# Mutating a nanobody against a bacterial cytoplasmic protein

The surface that this nanobody covers on its target, a bacterial cytoplasmic protein, is built mostly from loops, with a few residues supplied by helices. It mixes aromatic rings, acidic side chains and exposed backbone.

Target sequence: MPTQPLDPLTAREHTSRHRDALEASALCGCFYCLTTFPPTEIQEWWDDETTAVCPHCGVDAIIGDSVVALTPEFLKAMQAYWFQD

Starting nanobody: QVQLVESGGGLVQPGRSLRLSCAASGYSISHARVAWYRQAPGKQRELVASIGFFPSTRYADSVKGRFTISRDNGKNTVYLQMNSLKPEDTAVYYCNVYNRNYWGQGTQVTVSS

Backbone model:
Amino acid sequence: MPTQPLDPLTAREHTSRHRDALEASALCGCFYCLTTFPPTEIQEWWDDETTAVCPHCGVDAIIGDSVVALTPEFLKAMQAYWFQD
Amino acid sequence: QVQLVESGGGLVQPGRSLRLSCAASGYSISHARVAWYRQAPGKQRELVASIGFFPSTRYADSVKGRFTISRDNGKNTVYLQMNSLKPEDTAVYYCNVYNRNYWGQGTQVTVSS
């Protein structure tokens, strides 16, 4: 499997049960709807309050900038890998 | 076009188990947020369990540790495994896709001696 500069498969490990990482982030991004927002906008937590749900689209597709460089290119790569058919 | 069909309900004794199925057609649930709700006579419908894409989950406090939601993308079906059933779990159970007005007809679960 070729690796991209930001490997979407490896990044998946940071997309659930990640509350500590999100709360340590300046910005979070949703790779379903491609919005970014501070972690304080997150209103809904699943997996015993450890996994965030996007406040804009409702999908559990959030990652924080504490663990990756949160660029538009990264979010689009994640979206393409996980959601595009 | 889109159809959700709940099944697996029945009459069981307290302490027993049931597995409910929500089979979807005309719509892929692999990218969907799906939930089970229940409604007992004279009561408001309440959320029981939700499952997301990856999948994250959420449960009502009254069912945590007893119920498990899961999804089989190959069968386009969401399940609710209900263990240690109590009379208070008696209700019609419905599945629903988030942000869509897709509801099934429901499946009756009755827990009684």

Numbering is sequential along each chain and follows no antibody scheme. In the starting design, the binder's CDR2 loop makes most of the contacts, reaching from target W46 and D47 across D60 to R12, W82 and F83, while CDR1 and CDR3 add a few more. All structures and binding effects here are computed, so however plausible, they remain unmeasured predictions.

Each trial makes one mutation in the reference, the best design so far, which at first is the starting nanobody.

## Trial 1: G52K

G52K, in CDR2, is predicted to be highly damaging. Binder G52 only grazes target W46 and D60, and with lysine there the complex cannot be modelled reliably. Although a positive charge near an aspartate looks attractive, there is probably no room for so long a side chain. The reference is unchanged.

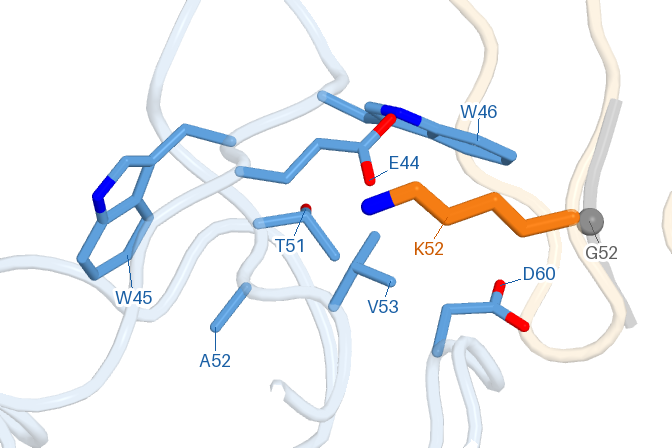
G52K laid onto the earlier design's pose, with the old residue in gray, the new one in orange and target residues, including W46, T51 and D60, in blue. These views use one predicted model apiece and draw its polar contacts as dashes; the discussion ignores those that don't recur across predictions.

## Trial 2: T57I

The CDR2 mutation T57I is expected to reduce affinity. Binder T57 uses its backbone to hydrogen-bond with target D47, whereas the isoleucine variant has no dependable binding pose. Replacing a hydroxyl with hydrocarbon beside an acidic residue may be unfavorable, but there are no new contacts to confirm this. T57 stays.

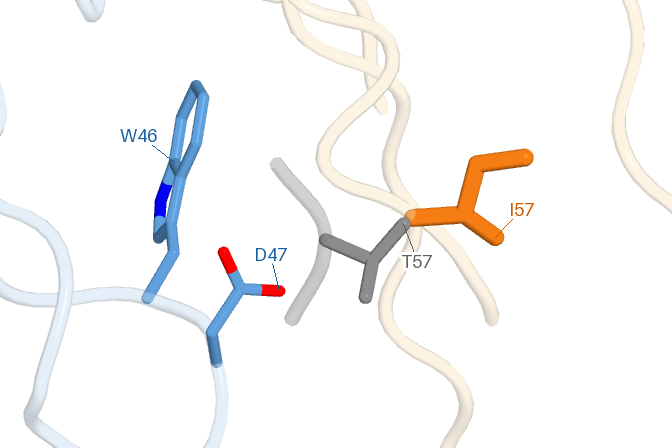
T57I beside target W46 and D47.

## Trial 3: F54S

With F54S in CDR2, the nanobody is predicted to bind more tightly. The phenylalanine lies against target R12, F31 and W82. Serine keeps the backbone hydrogen bonds to target R12 and D60, rests against T15 and S16, and adds a hydrogen bond to D60.

Nearby, binder F53 gains packing and a backbone hydrogen bond with target R12, and binder H31 reaches target W82. A small polar residue seems to suit the aspartate while letting its neighbors settle in. The F54S variant becomes the reference.

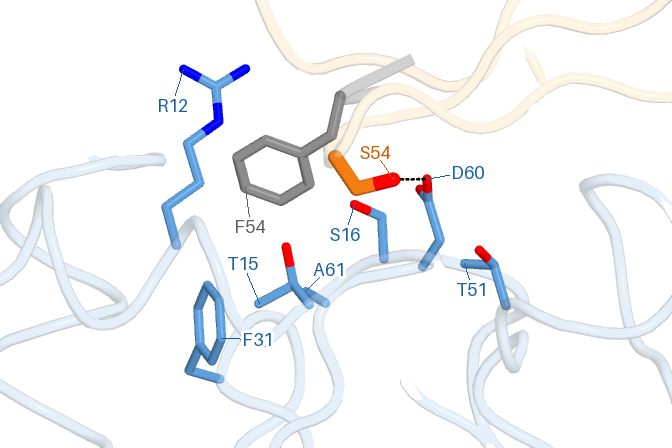
F54S among target R12, T15, S16, F31 and D60.

## Trial 4: R33P

R33P, in CDR1, is predicted to be damaging. Arginine leans on target W46 and hydrogen-bonds to the backbone of target G58. Proline, which has no hydrogen-bond donor, touches target V59 instead. Binder F53 and S54 also lose some packing, and a new hydrogen bond from binder R100 to target Y32 apparently fails to compensate. The mutation is dropped.

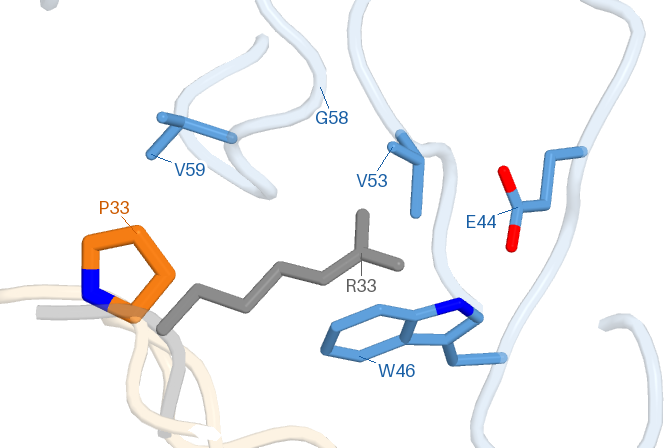
R33P with target E44, W46, G58 and V59.

## Trial 5: R33Q

At the same position, R33Q is expected to enhance affinity. Glutamine preserves both the packing against target W46 and the hydrogen bond to the G58 backbone, and binder H31 gains a hydrogen bond to the backbone of target W82.

The starting design's salt bridge from binder R33 to target E44 is already absent in the reference, so a shorter, neutral side chain may do the remaining work at less cost. R33Q is carried forward with F54S.

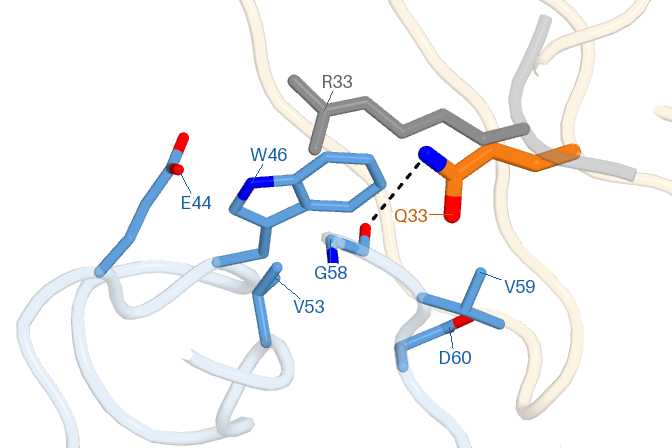
R33Q near target E44, W46, G58 and D60.

## Trial 6: T57M

T57M is predicted to be tolerated, with little change in affinity. Methionine retains the backbone hydrogen bonds to target D47 but gives up the one that threonine's side chain makes in this reference. Meanwhile, binder S54 trades a hydrogen bond to target D60 for others to T15 and S16. These shifts appear to balance, and the reference keeps T57.

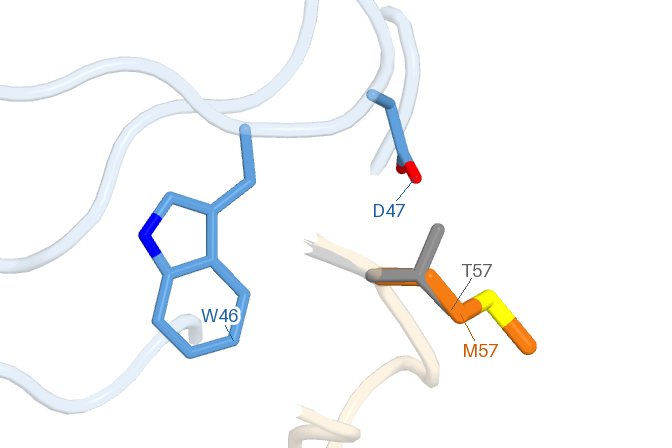
T57M next to target W46 and D47.

## Trial 7: T57Q

Predicted affinity is essentially unchanged by T57Q. Again the backbone hydrogen bonds to target D47 survive and the side-chain bond disappears. This suggests that the threonine hydroxyl adds little and that the position works mainly through its backbone. The mutation is not adopted.

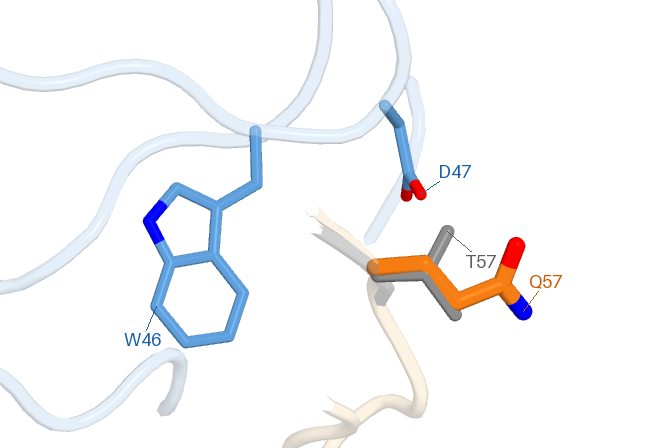
T57Q alongside target W46 and D47.

## Trial 8: Q33Y

The Q33Y variant is predicted to bind far more weakly. Glutamine fits against target W46 while reaching the G58 backbone, but tyrosine leaves the binder without a credible placement. A broad, rigid ring probably cannot follow the path taken by flexible glutamine or arginine. Q33 remains.

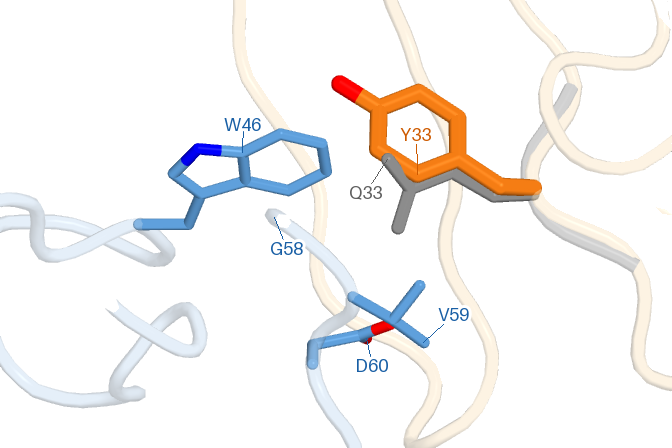
Q33Y with target W46, G58, V59 and D60.

## Trial 9: P55D

P55D, in CDR2, is predicted to be advantageous. Proline makes only glancing contact with target S16, D47 and D60, whereas aspartate forms a salt bridge with target R12. Binder F53 also gains contact with target T15, and the backbone of binder N99 hydrogen-bonds to target Y32.

Binder H31, S54 and S56 give up some contact, but the charge pair plausibly outweighs this. Even on a largely acidic surface, a carboxylate can help where its local partner is basic. The reference now carries R33Q, F54S and P55D.

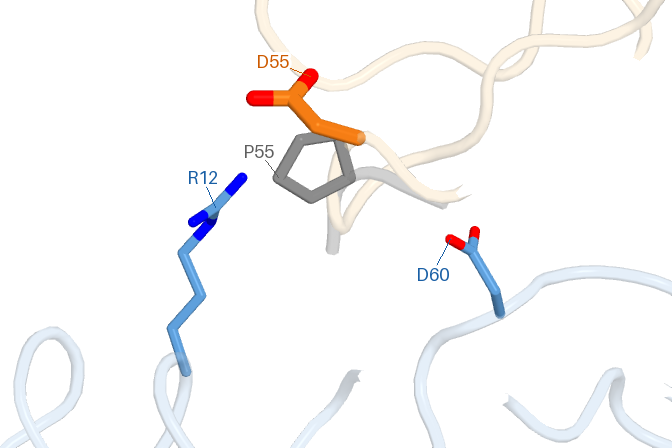
P55D with target R12 and D60.

## Trial 10: S50I

Affinity is expected to fall with S50I, in CDR2. Both serine and isoleucine touch target W46, so the larger hydrophobic group finds no new partner. In CDR3, binder Y98 loses its packing against target C57 and binder N99 its hydrogen bond to target Y32. The added bulk may nudge the nanobody out of position. S50 is retained.

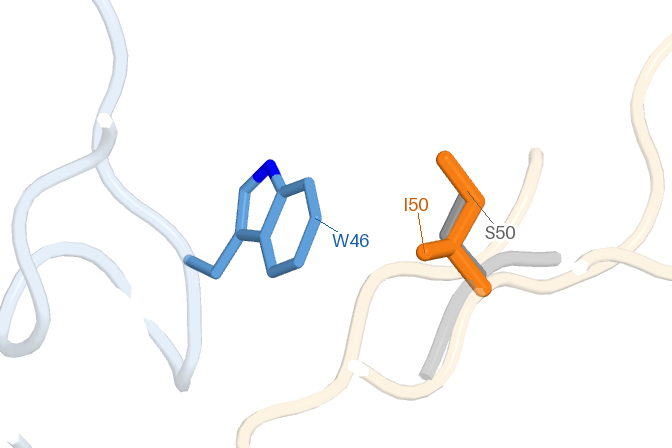
S50I beside target W46.

## Trial 11: S54W

S54W is expected to reduce affinity sharply. Serine touches target T15 and hydrogen-bonds to D60, while tryptophan spreads over target R12, T15, F31, D60 and W82 and makes hydrogen bonds of its own. However, binder F53 loses its hold on target R12, and binder Q33 comes away from target W46.

As with the original phenylalanine, a large ring here seems to compete with binder F53. More contacts at one residue need not make a better interface. The reference keeps S54.

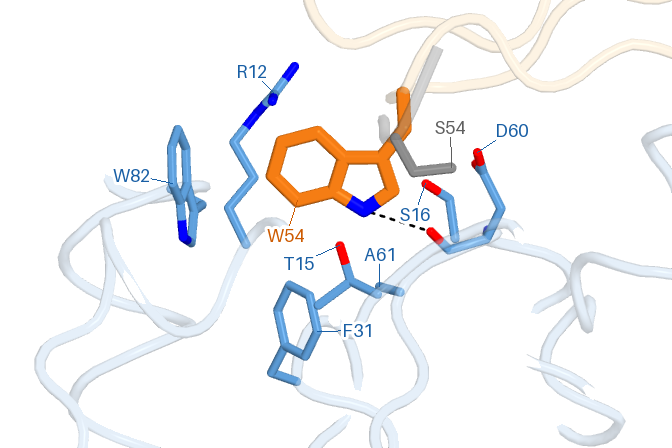
S54W among target R12, T15, F31, D60 and W82.

## Trial 12: T57F

With T57F, the nanobody is predicted to bind more weakly. The backbone hydrogen bonds to target D47 are the same before and after, so the contacts do not explain the result. Since methionine and glutamine are tolerated and isoleucine is not, the position may disfavor hydrophobic bulk close to the backbone. T57 stays.

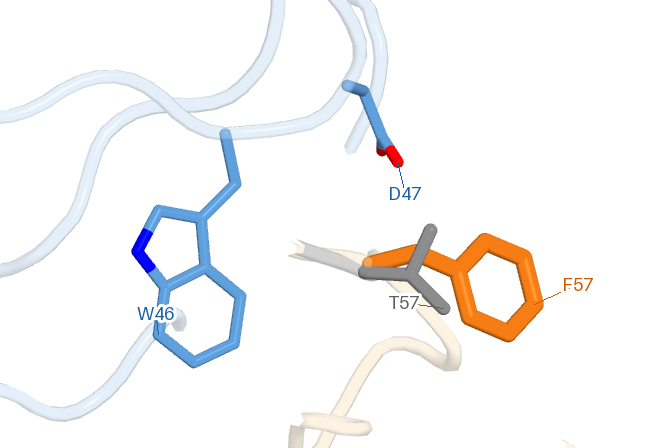
T57F near target W46 and D47.

## Trial 13: S54G

S54G is predicted to be damaging. Glycine keeps the backbone hydrogen bond to target D60 but loses serine's side-chain bond to it and the contact with target T15. The salt bridge from binder D55 to target R12 also goes, as does the packing of binder F53 against target T15 and A61. Smallness alone seems insufficient, and serine, which is kept, may also steady the loop.

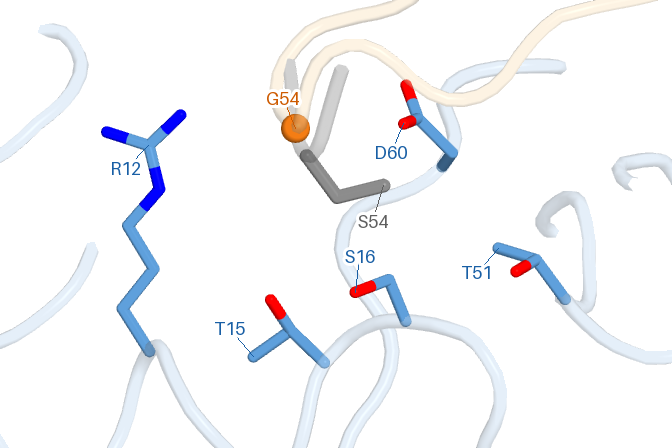
S54G with target R12, T15, S16 and D60.

## Trial 14: S56Y

A large loss of affinity is expected from S56Y, in CDR2. Serine nestles against target W46 and T51 and hydrogen-bonds to D60. Tyrosine touches target W46 and D47 but abandons T51 and D60. Binder Q33 and S50 both lose contact with target W46, which suggests that the ring wedges a snug region apart. The reference stands.

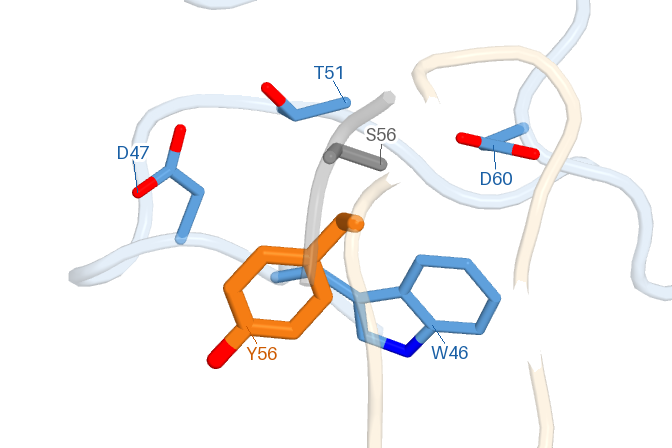
S56Y amid target W46, D47, T51 and D60.

## Trial 15: Y98P

The CDR3 mutation Y98P is predicted to weaken binding. Tyrosine lies along target C57, G58 and V59 and hydrogen-bonds to the C57 backbone. Proline makes no lasting contact with the target, and binder N99 loses its hydrogen bond to target Y32. Beyond removing the aromatic ring, proline may also distort CDR3. Y98 is kept.

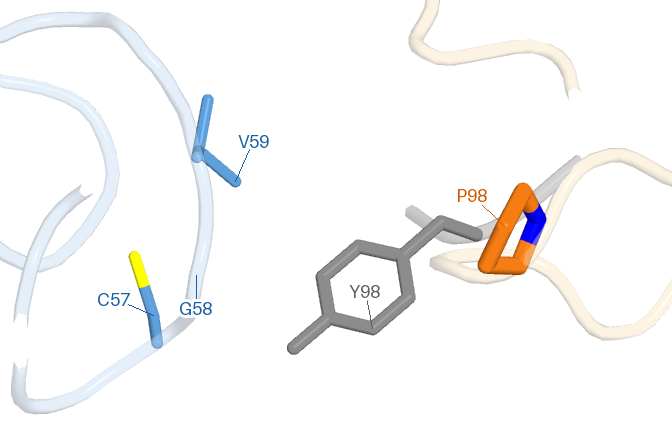
Y98P beside target C57, G58 and V59.

## Trial 16: F53L

F53L, in CDR2, is predicted to be severely damaging. Phenylalanine is surrounded by target R12, T15, F31, D60, A61, W82 and F83. Leucine keeps most of these partners but loses R12 and T15, and neighboring binder S54 lets go of target T15 and D60.

New hydrogen bonds from binder H31 and Q33 do not rescue the variant. The aromatic ring probably both fills this pocket and positions the loop, so F53 stays.

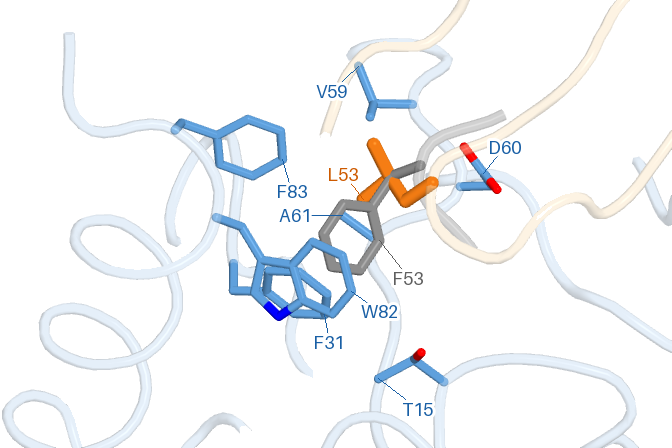
F53L among target T15, F31, D60, A61, W82 and F83.

## Trial 17: H31S

H31S, in CDR1, is expected to reduce affinity. Histidine rests against target W82, and serine exchanges that packing for a hydrogen bond to the W82 backbone. CDR3 loses some contact with target C57 and Y32, and binder R71 comes close to the like charge of target R12. Any of these changes could contribute, and H31 is retained.

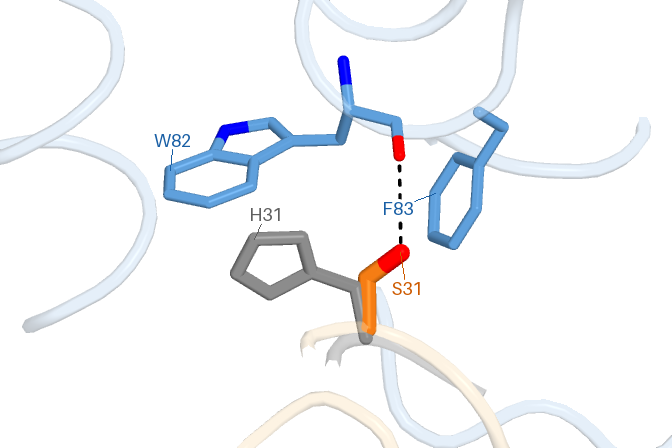
H31S next to target W82 and F83.

## The resulting design

The best design overall carries R33Q, F54S and P55D. It is predicted to bind far more tightly than the starting nanobody, and its interface is modelled with confidence.

Final sequence: QVQLVESGGGLVQPGRSLRLSCAASGYSISHAQVAWYRQAPGKQRELVASIGFSDSTRYADSVKGRFTISRDNGKNTVYLQMNSLKPEDTAVYYCNVYNRNYWGQGTQVTVSS

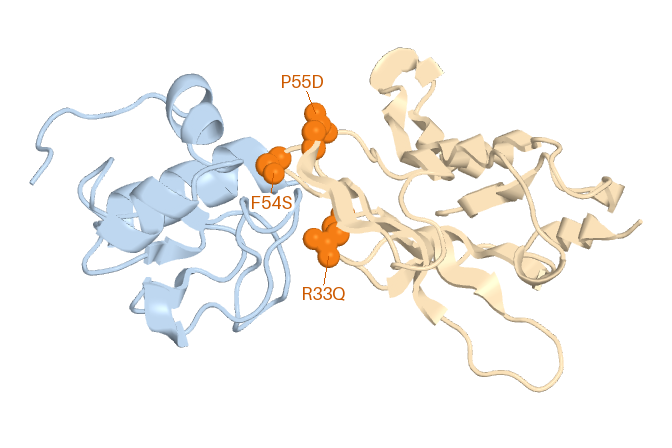
The whole final complex, with the target in pale blue, the binder in pale orange and the side chains of binder Q33, S54 and D55 as orange spheres.

## What this target wants from a binder

The predictions favor an interface centered on CDR2. Binder position 53 calls for an aromatic ring against target F31, W82 and F83. Small hydroxyl side chains at binder 54 and 56 hydrogen-bond to target D60, and an acidic residue at binder 55 pairs with target R12. Binder 57 holds target D47 through its backbone and accepts threonine, methionine or glutamine.

Around this core, the models prefer a slender hydrogen-bond donor such as glutamine at binder 33, histidine at binder 31 against target W82, and tyrosine at binder 98 along target C57 to V59. Binder R58 and R100 form modelled salt bridges with target E44 and D85, respectively, although no trial tests them.

The predictions argue against added bulk at binder 50, 52, 54 and 56, glycine at 54, proline at 33 or 98, tyrosine at 33, and isoleucine or phenylalanine at 57. They favor side chains that suit their immediate partners while leaving the rest of the loop seated.